Q: The target is a DUF6673 family protein from Anaerotignum, possibly a single domain: MAGIKINTGVIRLEVDCDGVKDEISFNPNDVIFMENIYRLMSELEKKKKAYEETEQKLNANTGIDENGIPVNMKERLSLISDICFYIKGQIDEVFGVGTSKKLFGNANTLEMFEQFFDGITPYIQSARESKLSQYKNSASRNVML

The starting binder is an antibody Fv: VH: QVQLQESGPGLVAPSQSLSITCTVSGFDLFFYGINWVRQPPGKGLEWLGMILLPILTSYNSALKSRLSISKDNSKSQVFLKMNSLHTDDTARYYCARSQRLAAAYWGQGTTVTVSS VL: DIVLTQSPASLSASVGETVTITCRASGNVNNYLAWYQQKQGKSPQLLVYYASNLADGVPSRFSGSGSGTQYSLKINSLQPDDFGSYYCQHSLSGRTFGGGTKLEIK

This is the structural model for those sequences.
């Protein structure tokens, strides 16, 4: 049977979270994906001020208990959890439902996000550079036509 | 070609604030991590902090209370602010782009002298 | 915070010799360890990332090795251009540098 093969530019990457392997996929050539990336940056900026204000209030309280543990330790851990939950949600909105679970499992650390974005950025940047090159080449050919 | 260039005030008085701008070209800032590193005269490298995303910044723990790192993706600029300067803050200040979790591309640095 | 201790702090060697610089971490850095070269008056340059991978354009006489808390940079057949300072850096939380190793011509 005859068929049609279409390559839209989907990238598939293996991920390994503490030995648990899985796969994520995304299409950096897709306009909607790139719009979602820009929206992610905008949403993170909106949240930045509120999280900084909460952190400043917590840091101003220097009380410790008899074991040397901050009296507001529960609130400090809650802030980290809230930040992680928020970023995971933004990742799932951009990369698809279930993505943050594949990437991070049940972990809530800030360092894991650095690892993800550092690993993904070359693929996003490479796709943007390739599209820019295609536009330059098309413009040159059109001028010659 | 990836390029980073630092621009700072040169001379600053103690107790004032330092502002340095890192201007980048040849790539979009977007998701790239940008590090700030300083080097006092005749001494080693000291990591100050980095920014990856608006809410994903990290700082040298000894300096965190005095530092702020931000960026403007539309201007291709990253900013370092350091408050309450001491003469010990005299150094050459670098910005550097991360790649593979290492500082792969460096600016030439700008010298800041803290003196009355 | 993870502290990196480099040794030796300074080293004199002749062209053609092989030298090894070590970096000890106060905690496991899981191979997230980089090496940099800095020549007098210049910006640092990346040599090695992820403990053992050579950065683009770095001569194969440089090699990184190690795991866990112990890492090394080896320079085979020293060239005149190799003299300068060398730094290790981890890329976990805090991204601190080692104290540096100055390599001087004998």
């Amino acid at each position: 049977m005859a068929g049609i093969k279409i390559n839209t530019g989907v990238i598939r990457l293996e991920v390994d979270c503490d030995g648990v392997k899985d796969e994520i996929s995304f299409n950096p050539n897709d306009v909607i994906f790139m719009e979602n990336i820009y929206r992610l940056m905008s949403e993170l900026e909106k949240k930045k001020k509120a999280y900084e204000e909460t952190e400043q209030k917590l840091n101003a309280n220097t009380g410790i208990d008899e074991n040397g543990i901050p009296v507001n330790m529960k609130e400090r851990l809650s802030l980290i959890s809230d930040i992680c939950f928020y970023i995971k949600g933004q990742i799932d909105e951009v990369f698809g439902v279930g993505t943050s679970k594949k990437l991070f499992g049940n972990a809530n650390t800030l360092e894991m996000f650095e690892q993800f974005f550092d690993g993904i950025t070359p693929y996003i940047q490479s796709a943007r550079e390739s599209k820019l090159s295609q536009y330059k080449n098309s413009a040159s050919r059109n001028v010659m036509l | 070609q990836v390029q980073l260039q630092e621009s700072g005030p040169g001379l600053v008085a103690p107790s004032q604030s330092l502002s340095i701008t890192c201007t980048v070209s040849g790539f979009d800032l977007f998701f790239y991590g940008i590090n700030w590193v300083r080097q006092p005269p005749g001494k080693g490298l000291e990591w100050l902090g980095m920014i990856l995303l608006p809410i994903l910044t990290s700082y040298n723990s000894a300096l965190k209370s005095r530092l702020s790192i931000s960026k403007d993706n539309s201007k291709s600029q990253v900013f370092l602010k350091m408050n309450s300067l001491h003469t010990d803050d005299t150094a050459r200040y670098y910005c550097a782009r991360s790649q593979r979790l290492a500082a792969a591309y460096w600016g030439q640095g700008t010298t800041v002298t803290v003196s009355s | 915070d993870i502290v990196l201790t480099q040794s030796p702090a300074s080293l004199s060697a002749s062209v053609g010799e092989t030298v090894t610089i070590t970096c000890r971490a106060s905690g496991n850095v899981n191979n997230y360890l980089a090496w940099y070269q800095q020549k007098q008056g210049k910006s640092p340059q990346l040599l090695v990332y992820y403990a053992s991978n050579l950065a683009d354009g770095v001569p194969s006489r440089f090699s990184g090795s190690g795991s866990g808390t112990q890492y090394s940079l080896k320079i085979n057949s020293l060239q005149p251009d190799d003299f300068g300072s060398y730094y290790c850096q981890h890329s976990l939380s805090g991204r601190t540098f080692g104290g540096g190793t100055k390599l001087e011509i004998k």

How does it sit on the target?

A: It has no reliable placement. All structures and binding outcomes here are computational estimates, not measurements. Binder residues carry VH or VL and are numbered sequentially along each chain; other residues are the target's. The baseline is the best design so far.

Q: Do VH D28->T in CDR-H1 and VH S98->Y in CDR-H3, neither at an established contact, make a better or worse binder?

A: A worse one, by prediction. The mutant also lacks a dependable pose, so contacts offer no explanation.

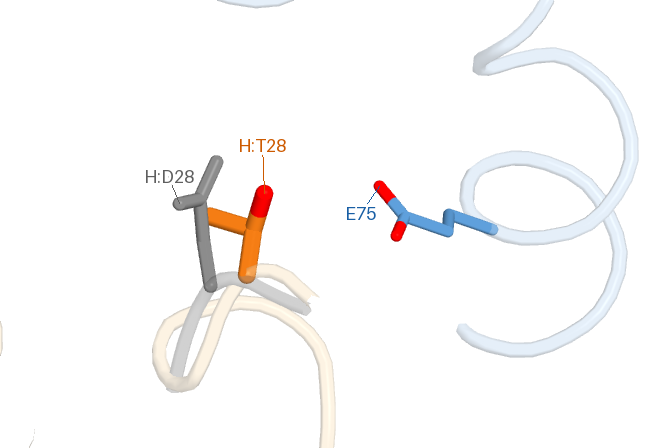
VH D28->T near target E75, with the old binder overlaid on the new pose: old side chain gray, new orange, target blue. Each close-up shows one of several predicted models, with close polar atoms joined by dashes; the text follows the consensus of the predictions, so the two can differ.

Q: VH Y32->E in CDR-H1 and VH P54->A in CDR-H2, again without known partners: gain, loss or wash?

A: A predicted loss. Placement stays uncertain, and neither mutation can be singled out.

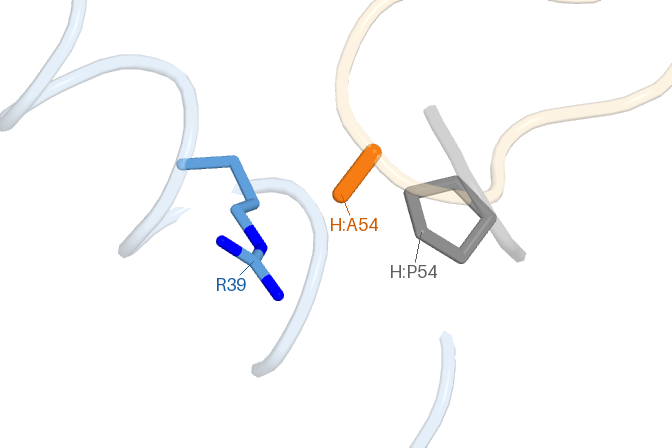
VH P54->A near target R39, with the old binder overlaid on the new pose.

Q: What would you expect from VL S91->G, at a CDR-L3 position with no defined contact?

A: Expect weaker binding, with the pose still unresolved.

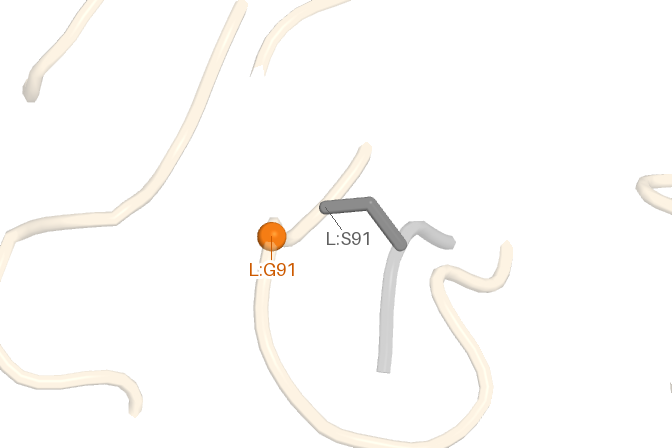
VL S91->G, with no target residue close enough to draw.

Q: VH F31 in CDR-H1 has no assigned partner either. Does binding rise with VH F31->L?

A: No, it is predicted to fall. No trustworthy interface emerges to show why.

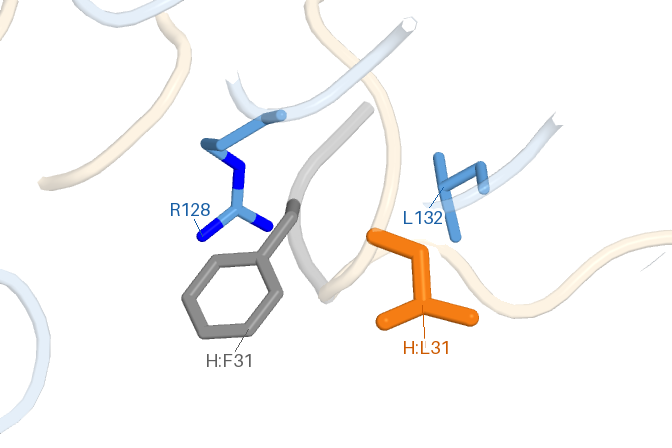
VH F31->L near target R128 and L132, with the old binder overlaid on the new pose.

Q: Would VH F30->N, next door and equally unplaced, tighten or loosen the grip?

A: Loosen it, in the prediction. An aromatic ring gives way to a polar amide, and the binder remains unsettled.

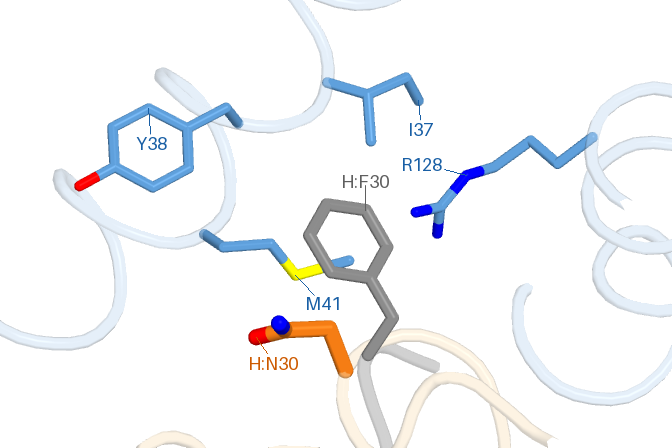
VH F30->N with target I37, Y38, M41 and R128.

Q: Does VH D28->G alone, at that same unplaced aspartate, make a better or worse binder?

A: A far better one, as modelled, and it becomes the baseline. A definite pose appears, with the VH G28 backbone hydrogen-bonded to Q125. Glycine may let CDR-H1 adopt a shape that aspartate and threonine disfavor.

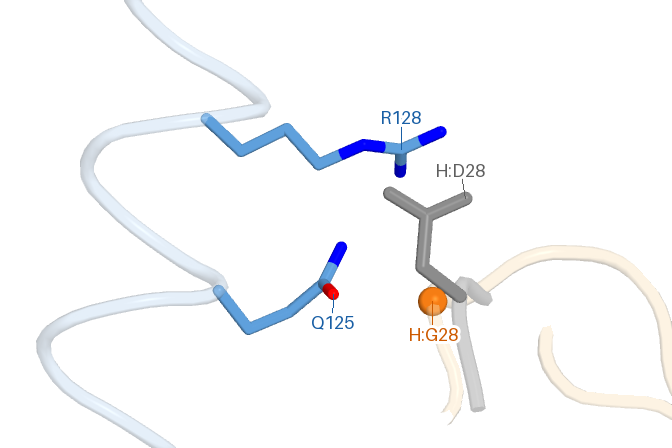
VH D28->G with target Q125 and R128.

Q: VH F27 in CDR-H1 only grazes Q125 and R128. Is VH F27->L a gain, loss or wash?

A: A large predicted loss. Leucine lies against Q125, R128, E129 and L132, and makes a backbone hydrogen bond to R128. VH Y32 also bonds to Q125, and VH L53 reaches M41. However, VH G28 loses its bond, VH F31 leaves M41 and VH P54 leaves K48. In this pose, the rearrangement apparently costs more than it adds.

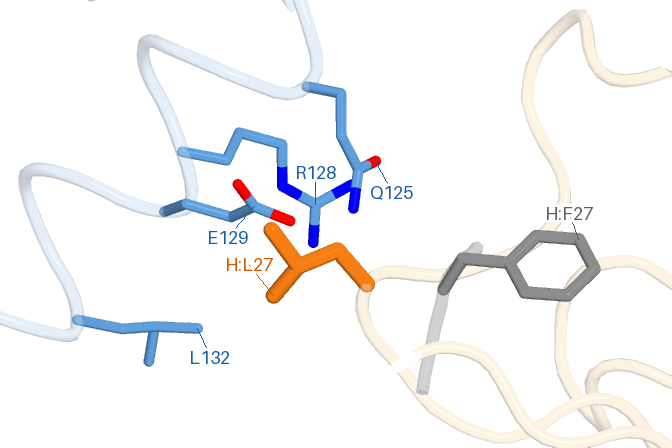
VH F27->L with target Q125, R128, E129 and L132.

Q: VH F31 nestles among I37, L40, M41, F117 and I124. What would you expect from VH F31->Y?

A: Expect much weaker binding. The pose becomes unreliable again. This hydrophobic pocket probably cannot accommodate a hydroxyl, and the earlier leucine result suggests that hydrophobicity alone is not enough.

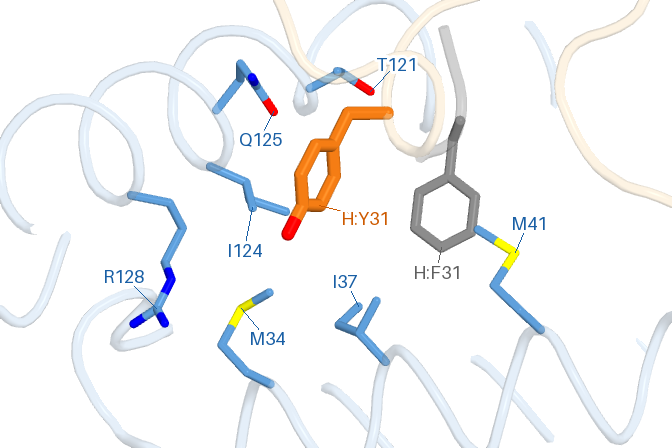
VH F31->Y with target residues including I37, M41 and I124.

Q: VH G28 bonds to Q125, and VH Y32 rests on T121 and Q125. Does binding rise with VH G28->D plus VH Y32->L?

A: No, the computed binding falls sharply. Aspartate forms a salt bridge with R128, while leucine keeps only T121. VH P54 gains L44 and VH L101 gains E114, but VH F30 loses I124 and VH L56 loses F117. Either mutation could be responsible, and the salt bridge does not rescue the pair.

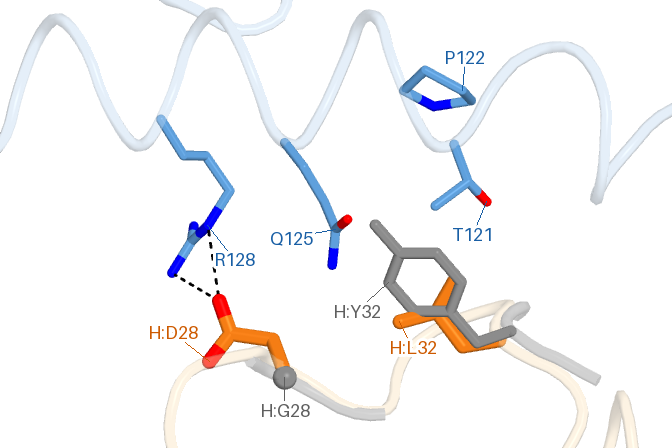
VH G28->D and VH Y32->L with target T121, P122, Q125 and R128.

Q: VH P54 contacts E45 and K48. Would VH P54->V tighten or loosen the grip?

A: Tighten it, according to the prediction, and it is carried forward. Valine keeps both partners and adds L44. The pose shifts: VH F30 trades Y38 and I124 for M41, L44 and E45, and VH G28 gives up its bond to Q125. Better nonpolar packing around L44 is the likely benefit.

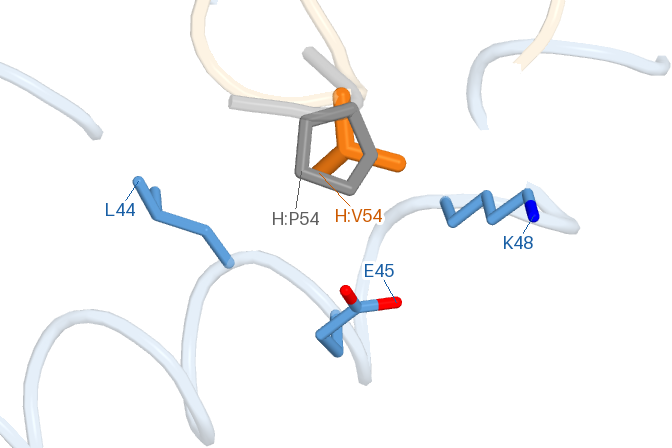
VH P54->V with target L44, E45 and K48.

Q: VH F27 now has no consistent contact. Does VH F27->L make this baseline a better or worse binder?

A: Neither; predicted binding stays comparable, so phenylalanine remains. Leucine's backbone bonds to Q125 and VH Y32 picks up D118, while VH V54 loses K48. The same mutation's effect evidently depends on the surrounding pose.

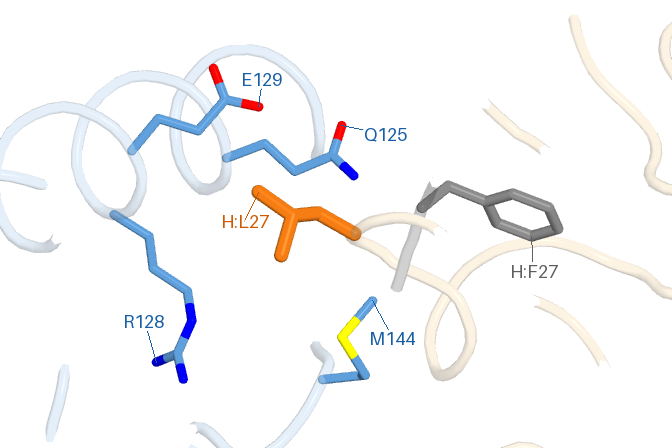
VH F27->L with target Q125, R128, E129 and M144.

Q: VH L29 in CDR-H1 has no lasting contact, and VL Y32 in CDR-L1 just brushes Q115. VH L29->H with VL Y32->L: gain, loss or wash?

A: A predicted gain, and both join the baseline. Neither new residue holds a steady contact, but VH F27 settles onto T121, I124 and Q125. Meanwhile VH F30 loses E45, VH V54 loses K48, and VH N73 loses a hydrogen bond to E45. The benefit looks indirect, perhaps through seating VH F27, and cannot be assigned to either mutation.

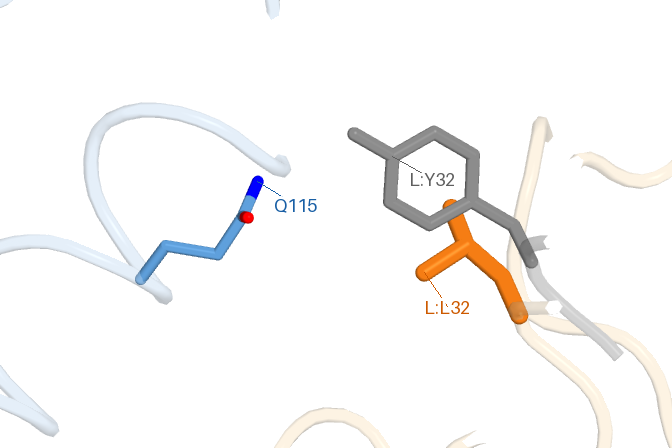
VL Y32->L with target Q115.

Q: VH F27 now lies across T121, I124, Q125 and R128. What would you expect from VH F27->E?

A: Expect weaker binding. Glutamate only skims Q125 and makes no salt bridge with R128. VH V54 regains K48, but VH I55 leaves L44 and VH Y59 loses its hydrogen bond to E55. A charged side chain probably cannot replace the ring's broad packing.

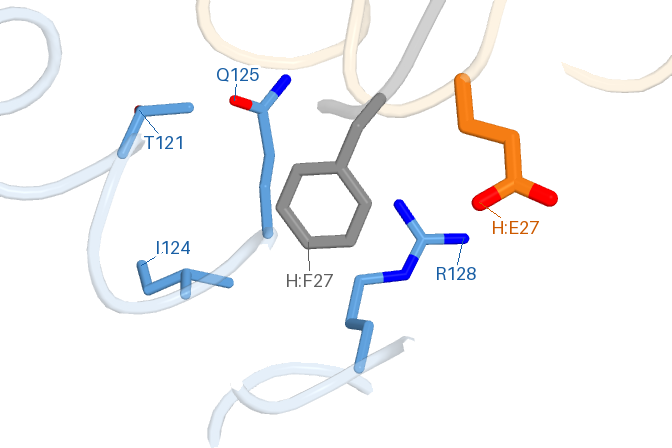
VH F27->E with target T121, I124, Q125 and R128.

Q: VH L56 in CDR-H2 fits among I83, I87, L110 and F113. Does binding rise with VH L56->Y?

A: No, it is predicted to drop steeply. Tyrosine retains only L110. VH N73 regains its bond to E45, but VH M50 loses L110, VH L52 loses F113 and VH F27 loses T121. The larger, more polar side chain likely fits poorly and displaces its neighbors.

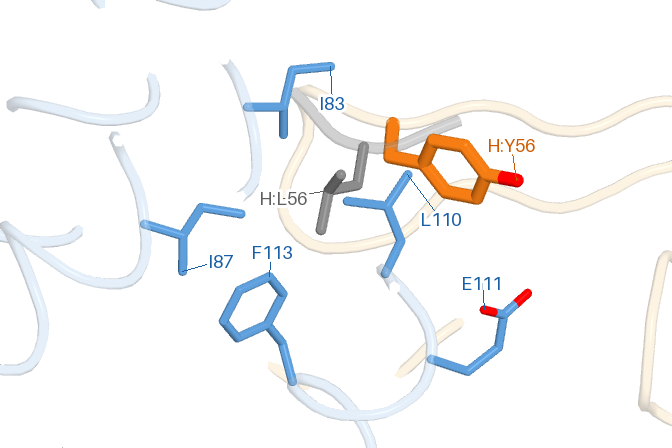
VH L56->Y with target I83, I87, L110, E111 and F113.

Q: Which design is best overall?

A: The one carrying VH D28->G, VH L29->H, VH P54->V and VL Y32->L. It has a confidently modelled interface and far better predicted binding than the start: VH: QVQLQESGPGLVAPSQSLSITCTVSGFGHFFYGINWVRQPPGKGLEWLGMILLVILTSYNSALKSRLSISKDNSKSQVFLKMNSLHTDDTARYYCARSQRLAAAYWGQGTTVTVSS VL: DIVLTQSPASLSASVGETVTITCRASGNVNNLLAWYQQKQGKSPQLLVYYASNLADGVPSRFSGSGSGTQYSLKINSLQPDDFGSYYCQHSLSGRTFGGGTKLEIK

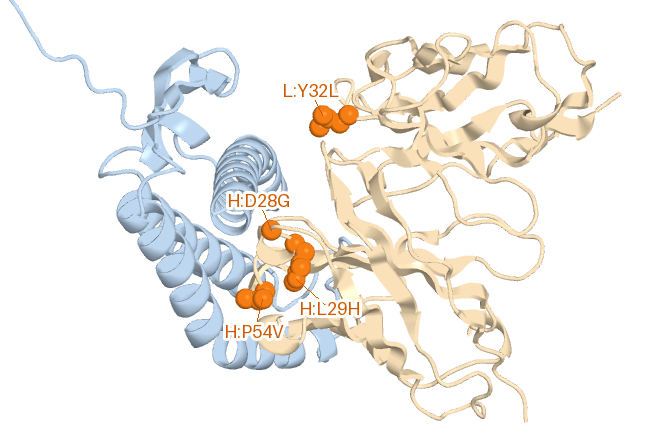
The final complex, with the target pale blue, the binder pale orange and side chains changed from the start as orange spheres.

Q: What does this target want from a binder?

A: The predictions favor nonpolar side chains against its hydrophobic helical surface, supplied mainly by CDR-H1 and CDR-H2. Phenylalanine suits VH 31 against I37, L40, M41 and F117, VH 30 against M41 and L44, and VH 27 against T121, I124, Q125 and R128. Aliphatic residues at VH 52 to 56 cover L44, I83, I87, L110 and F113, with valine favored at VH 54 and leucine at VH 56. Glycine is favored at VH 28, probably for loop shape.

Polar contacts complete the interface: VH T57 and VH Y59 hydrogen-bond to E55, while E114 takes a hydrogen bond from VH S98 and a salt bridge from VL R95. None is tested in isolation.

The predictions argue against tyrosine in the pockets at VH 31 and VH 56, acidic residues at VH 27 or VH 28 despite the nearby R128, and new contacts that come at the expense of the hydrophobic core.